# Reworking a Nanobody Against a Bacterial DUF1330 Protein

The target is a DUF1330 domain-containing protein from Alphaproteobacteria; the sequence shown may be one domain of it. The binder is a nanobody, a single antibody domain that usually grips its target through three loops, CDR1, CDR2 and CDR3, held on a framework. No laboratory measurement stands behind this account: the structures and the effects on binding are all computed.

Target sequence: MKLKALVTALLMSVVGTASLAEKAKSFVVLDILPLKDGATLEQAYDYFKGVEPIFAKYDFHRSDAALEVLSIPRGPVTTDVVNLWATDNPQAAFDGIFADKDYLENHVPLRDSIFDLQAATIIVTKRGDTITTPTGKVTHP

Starting nanobody: QVQLQESGGGLVQAGGSLRLSCAASGNIPSNGFMGWYRQAPGKEREFVAAIMGSDFPTYADSVKGRFTISRDNAKNTVYLQMNSLKPEDTAVYYCASDFFSYWGQGTQVTVSS

In silico complex, binder last:
């Protein structure tokens, strides 16, 4: 029996307004990355900056700058950084990323020096349906 | 602190099948990454297949439709079913875990024409 730590996806409940006809991606991937001892948030942000253009080739886009964790009031998850990656096709994105030689040769060693990957969690989510209310639209949680 | 042990390689005639196994020791999350890479003599290592959790397989274009990755979390083991093998599939096949942080020592697959 696995006691699964429920991953808190609190940042995924809100979709920004599409007033400029910007199309939201259908899926969001949460990337929960504890730092290794001695690693810094600046090193983590530099890594994310370096991989962003590589992952973008595969429709895997950072939704925000890396989110610094201020507190974890409840639950067993421990992390210093949360990333949100948006895509319309997580399968195709992972197919591309896992085959990308630049990522594997030049960025994975850096990632491994910064993050405790054994404690990392990745969650693939789909955006919910929009619910229309008398005062507007509300994204389904 | 994760160790990976591949098995199931060998010599097979073109058109044949093999099933590779990769048993992991240590703590690998049940929803984590496990995958396969291969390296032929004189070539760069290339991605073959990976699975995250039990339901999220990924494949290189060169093996789609011929290879199937699966995972048995109770046994902490990932499998690669390789069908319709071609001489071009000849390589050392490496298991990887934890988004490429851990690698096995490899198993030789040789496909004769």

Residues are numbered sequentially along each chain. The starting design could not be placed on the target with any confidence, so its contacts were unknown. It served as the first reference; each trial changed the reference of the moment, and a change was carried forward only if it was predicted to improve binding.

## Trial 1: M52->I with D98->W

Scoring M52->I with D98->W suggested poorer binding to the target. M52 lies in CDR2 and D98 in CDR3. The pair swapped one nonpolar side chain for another and an acidic one for a large aromatic. Neither the reference nor the variant had a dependable pose, so the contacts cannot explain the result or divide it between the two changes. The starting design remained the reference.

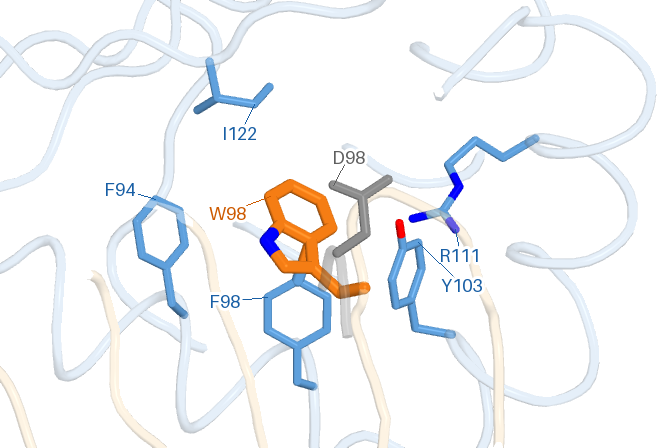
Close-up of D98->W, with the old binder laid onto the new pose (old side chain gray, new one orange, target residues blue), near target F94, F98, Y103, R111 and I122. Here and below, any dashes link polar atoms that lie close in one sampled model; some don't hold up in repeat predictions, and the text doesn't count them.

## Trial 2: A50->Y

The A50->Y variant's affinity probably rose above the reference. Position 50 is in CDR2, and alanine offered only a small methyl group there. In the model, Y50 hydrogen-bonded to target Q91 and D95 and packed against target F98. Tyrosine probably suits this spot because it joins an aromatic ring to a polar hydroxyl, and the target presents both kinds of partner. Y50 was carried forward.

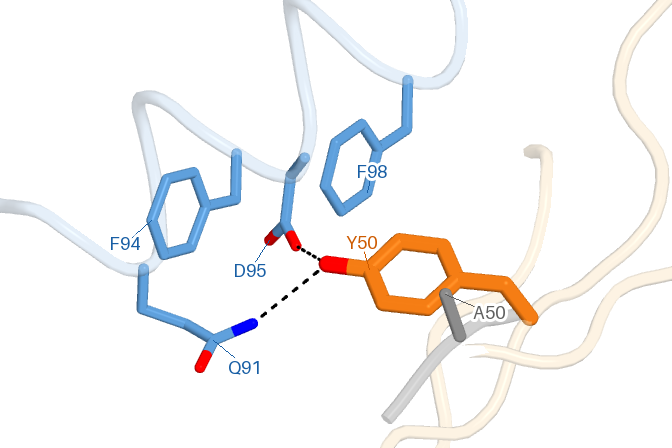
Close-up of A50->Y near target Q91, F94, D95 and F98.

## Trial 3: S101->R

Predicted affinity for S101->R: a decline from the reference. In CDR3, S101 had hydrogen-bonded to target R111 and D112. With arginine the complex lost its reliable pose, so no replacement contacts could be read. A long, positively charged side chain was probably a poor substitute for a small hydroxyl beside R111. S101 was kept.

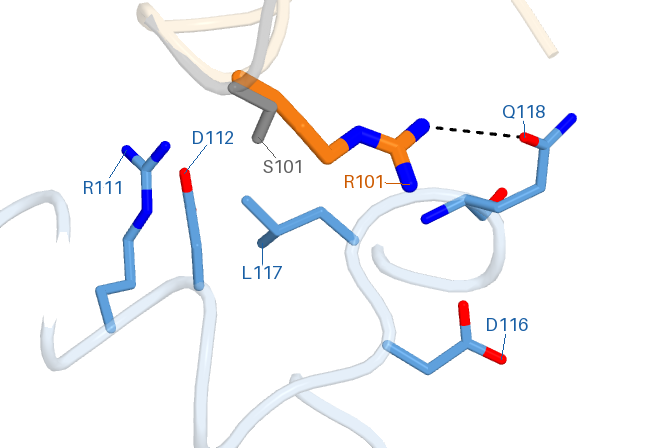
Close-up of S101->R near target R111, D112, D116, L117 and Q118.

## Trial 4: Y50->R with T58->H

With Y50->R and T58->H made together in this binder, predicted binding went down. Both positions are in CDR2. Y50 had bonded to Q91 and D95 and packed on F98, while T58 had hydrogen-bonded to and packed on D95. Neither new side chain could be placed confidently. Arginine has no aromatic ring to set against F98, which may have mattered, but the trial cannot separate the two changes. The reference stayed as it was.

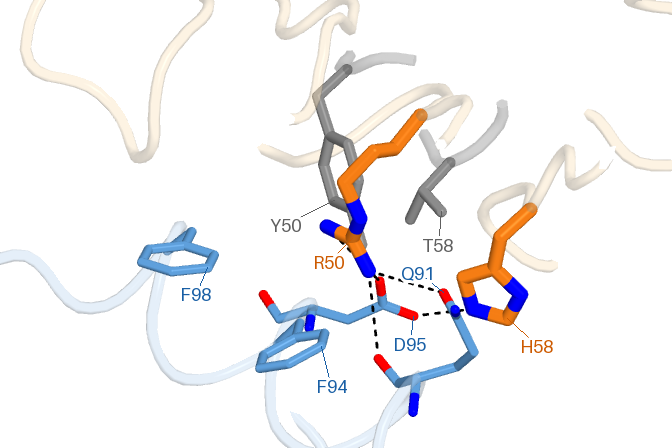
Close-up of Y50->R and T58->H near target Q91, F94, D95 and F98.

## Trial 5: F100->Y

Scoring F100->Y suggested much poorer binding to the target. F100, in CDR3, had packed among target F98, Y103, L104 and V108, a largely nonpolar group. Tyrosine keeps the ring but adds a hydroxyl, and the variant had no trustworthy pose. Placing a polar group in greasy surroundings is a likely cost. F100 was retained.

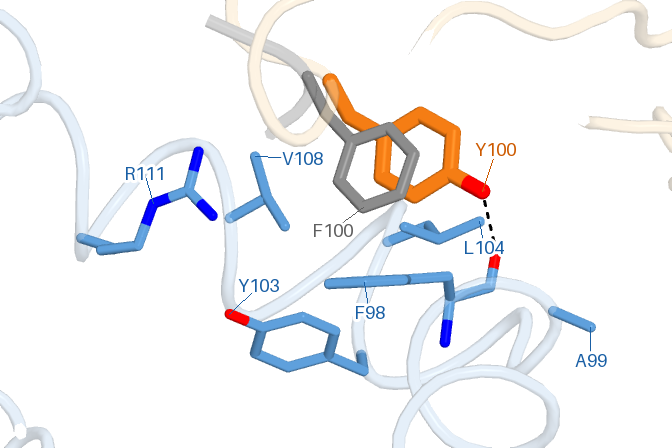
Close-up of F100->Y near target F98, A99, Y103, L104, V108 and R111.

## Trial 6: F100->S

The F100->S variant's affinity probably sank below the reference. The same four packing partners were at stake, and again the new pose was too uncertain to read. Serine is small and polar, so it could hardly replace the nonpolar surface of phenylalanine. The reference was unchanged.

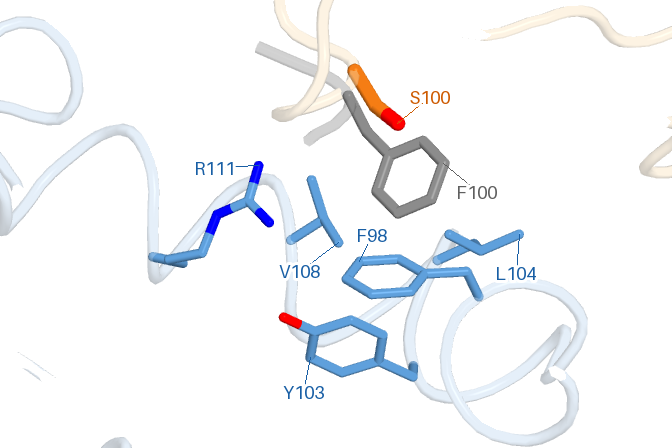
Close-up of F100->S near target F98, Y103, L104, V108 and R111.

## Trial 7: S30->R

Predicted affinity for S30->R: no clear departure from the reference. S30 is in CDR1 and had no lasting contact with the target; neither did R30. Elsewhere, binder M52 newly packed on target F94, with no visible benefit to the prediction. A side chain that does not engage the target would be expected to matter little. S30 was kept.

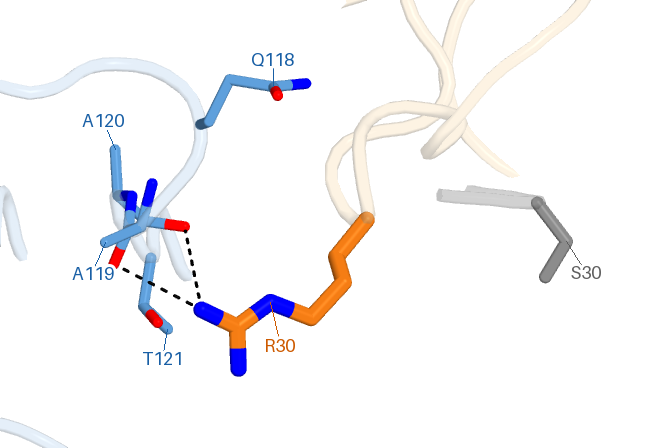
Close-up of S30->R, with the old binder laid onto the new pose, near target Q118, A119, A120 and T121.

## Trial 8: T58->S

With T58->S made in this binder, predicted binding went up by a large margin. In CDR2, T58 had both hydrogen-bonded to and packed on target D95. S58 kept the hydrogen bond but lost the packing. Serine is threonine without a methyl group, so a slimmer fit beside D95 is possible, though the contacts alone do not account for so large a gain. S58 entered the reference.

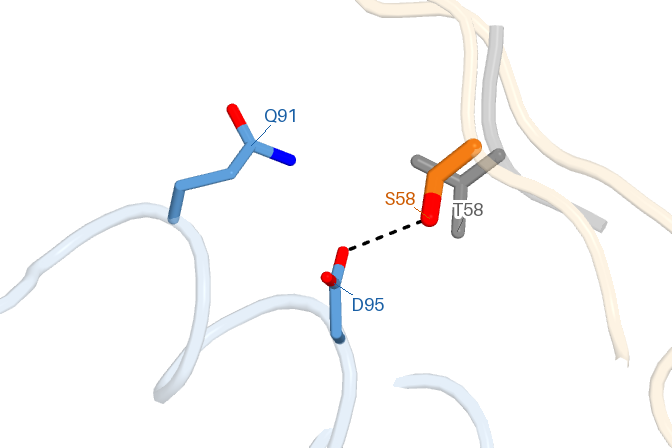
Close-up of T58->S near target Q91 and D95.

## Trial 9: D98->V

Scoring D98->V suggested poorer binding to the target. D98 had only grazed target R111, L117 and Q118. V98 packed more firmly on L117 and Q118, and the backbone of binder N27 gained a hydrogen bond to Q118. Added contact therefore did not bring a better prediction. Losing a negative charge near the positively charged R111 may be the reason. D98 stayed.

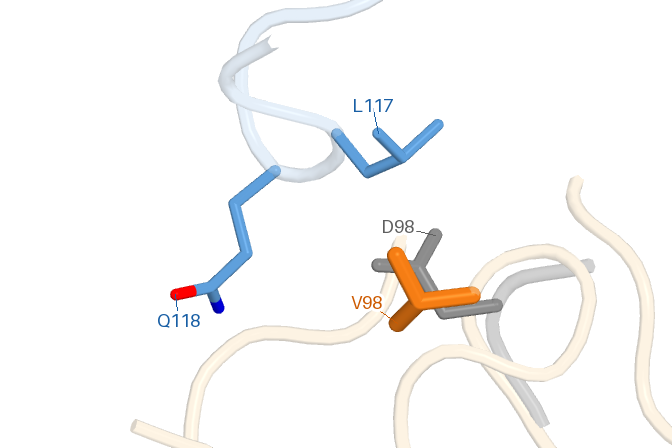
Close-up of D98->V near target L117 and Q118.

## Trial 10: S101->W

The S101->W variant's affinity probably sank below the reference. W101 packed on target D112, L117 and Q118, but the serine's hydrogen bonds to R111 and D112 were gone. Binder E44, in the framework, also lost its packing and salt bridge with target K101. The bulky ring probably did not repay those polar losses. S101 was kept.

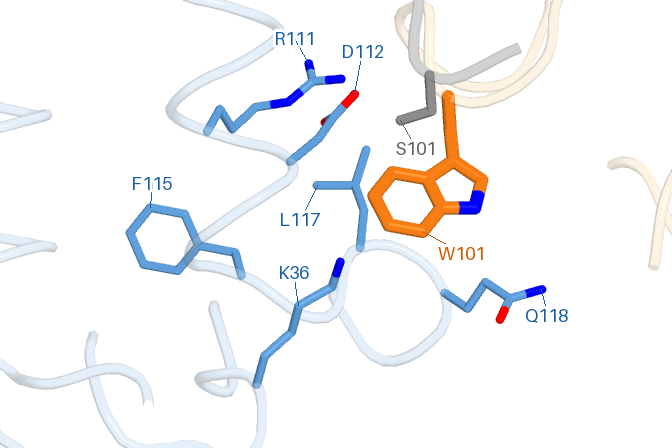
Close-up of S101->W near target K36, R111, D112, F115, L117 and Q118.

## Trial 11: F100->G with S101->A

Predicted affinity for F100->G with S101->A: a steep decline from the reference. G100 only skimmed V108, R111 and D112, and A101 made similarly faint contact with R111, D112 and L117. Y50 gained a hydrogen bond to the backbone of D95, and the D98 backbone gained one to R111, but neither rescued the prediction. The pair removed both a large nonpolar side chain and a hydroxyl, a probable double loss whose shares cannot be told apart. The reference stood.

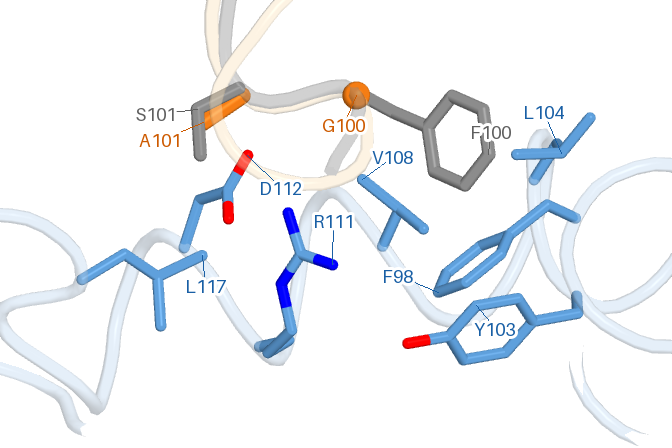
Close-up of F100->G and S101->A near target F98, Y103, L104, V108, R111, D112 and L117.

## Trial 12: S58->Q with S101->L

With S58->Q and S101->L made together in this binder, predicted binding went down sharply. S58 had hydrogen-bonded to D95, and S101 to R111 and D112. The variant had no dependable pose. Leucine cannot hydrogen-bond through its side chain, and glutamine is much larger than serine; either could have hurt, and the trial does not say which did. Both serines remained.

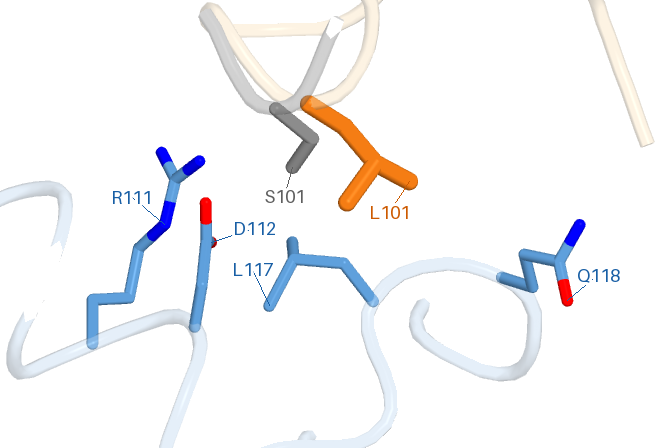
Close-up of S101->L near target R111, D112, L117 and Q118.

## Trial 13: F100->Y

Scoring F100->Y, now alongside S58, suggested much poorer binding to the target. This time the pose was readable. Y100 hydrogen-bonded to the backbone of F98 and packed on F98 and L104, but the contacts with Y103 and V108 were lost. An extra hydrogen bond apparently did not make up for a hydroxyl in a mostly nonpolar pocket. F100 was retained.

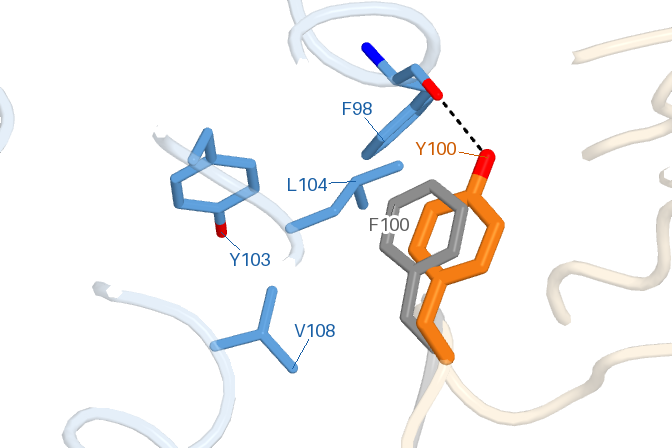
Close-up of F100->Y near target F98, Y103, L104 and V108.

## Trial 14: S30->R with F100->L

The S30->R with F100->L variant's affinity probably rose above the reference. R30 again made no lasting contact. L100 packed on F98 and V108, giving up Y103 and L104, while binder R45 and W103 newly packed on L104. E44 lost its packing and salt bridge with K101. Leucine is smaller than phenylalanine yet still nonpolar, which probably suits this pocket. S30->R had been neutral alone, but in an earlier background, so the credit cannot be assigned firmly. Both changes were carried forward.

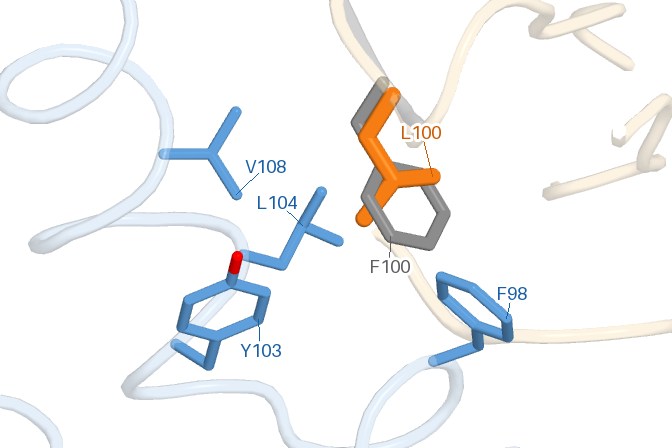
Close-up of F100->L near target F98, Y103, L104 and V108.

## Trial 15: F99->K

Predicted affinity for F99->K: a steep decline from the reference. In CDR3, F99 had packed on target F98 and I122, and its backbone had hydrogen-bonded to R111. The lysine variant had no reliable pose. A charged, flexible chain was probably a poor replacement for an aromatic ring against nonpolar partners. F99 stayed.

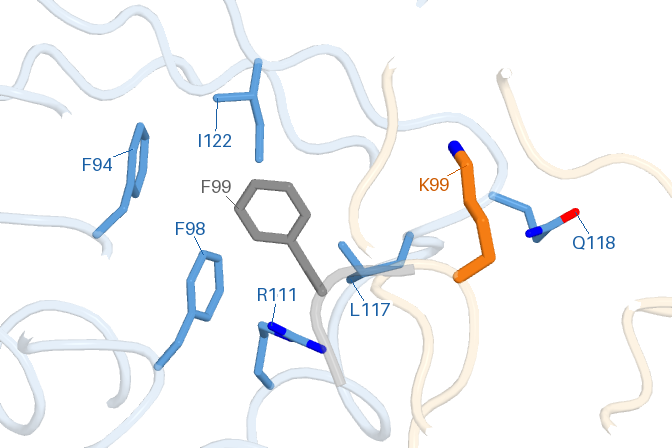
Close-up of F99->K, with the variant laid onto the earlier design's pose, near target F94, F98, R111, L117, Q118 and I122.

## Trial 16: P57->I

With P57->I made in this binder, predicted binding went up. P57, in CDR2, had no lasting contact. I57 gained a backbone hydrogen bond to target Q91, neighboring F56 packed on P90 and Q91, and the E44 salt bridge with K101 returned. L100 lost its packing on F98. Isoleucine lacks proline's rigid ring, so the loop may have settled better against the target. I57 was carried forward.

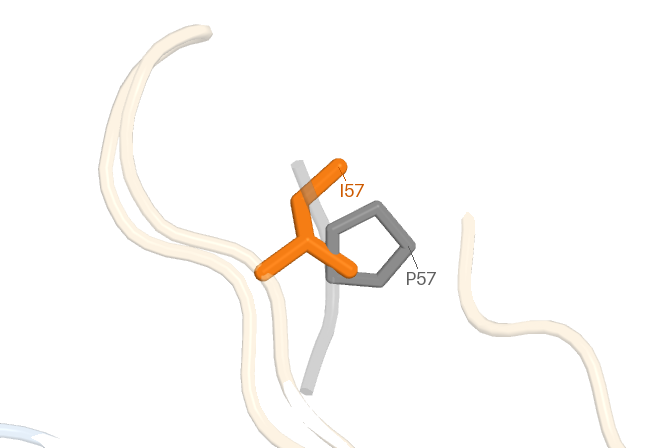
Close-up of P57->I, with no target residue close enough to be drawn.

## Trial 17: Y50->H

Scoring Y50->H suggested much poorer binding to the target. By now Y50 packed on F94, D95 and F98 as well as hydrogen-bonding to Q91 and D95. H50 kept only the packing on F98. S58 newly packed on D95 and the N27 backbone bonded to Q118, but M52 lost its contact with F98. Histidine's smaller ring, without the hydroxyl, probably could not do both of tyrosine's jobs. Y50 was kept.

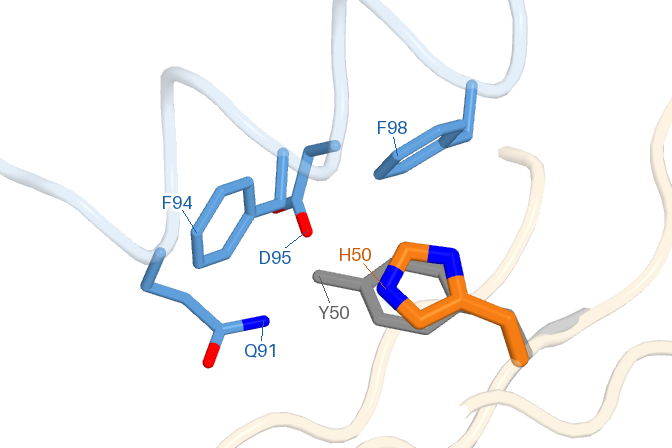
Close-up of Y50->H near target Q91, F94, D95 and F98.

## The final design

The best design overall was the one reached with P57->I. It carries A50->Y, T58->S, S30->R, F100->L and P57->I, and its predicted binding is far better than the start's. Unlike the start, it has a confident predicted pose.

Final nanobody: QVQLQESGGGLVQAGGSLRLSCAASGNIPRNGFMGWYRQAPGKEREFVAYIMGSDFISYADSVKGRFTISRDNAKNTVYLQMNSLKPEDTAVYYCASDFLSYWGQGTQVTVSS

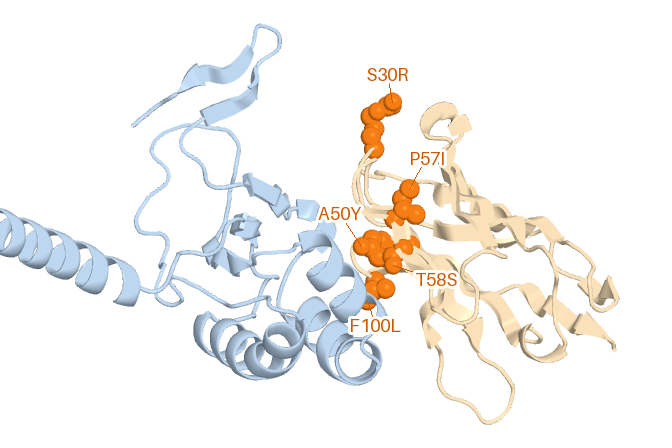
The whole final complex, with the target in pale blue, the binder in pale orange, and the side chains that differ from the start as orange spheres.

## What this target wants from a binder

The predictions favor a binder that covers a nonpolar patch and answers the polar groups around it. The center of the patch is target F94, F98, L104 and V108. In the final model, binder F33, Y50, M52, F56, F99 and L100 all pack against parts of it, while framework Y37 and W103 reach L104.

Position 50 favors tyrosine, which serves F94 and F98 as well as Q91 and D95. Histidine did much worse, and arginine did worse in a paired change. Position 58 favors serine, small and able to bond to D95; histidine and glutamine fared badly, but only alongside other changes.

Position 100 favors a nonpolar side chain. Leucine came out ahead of phenylalanine, though together with S30->R, while tyrosine and serine lowered the prediction. Position 99 favors phenylalanine over lysine, the only alternative tried. Position 57 favors isoleucine over proline, apparently through the backbone and its neighbors.

At the polar edge, serine at 101 bonds to R111 and D112. Arginine and tryptophan did worse there, as did alanine and leucine in paired changes. Aspartate at 98, near R111 and bonded to Q118 in the final model, is also worth keeping, and E44 can pair with K101.

What to avoid, on these predictions, is a polar or charged group facing the nonpolar patch, or bulk that displaces the small serines. More contact is not always better, as D98->V showed.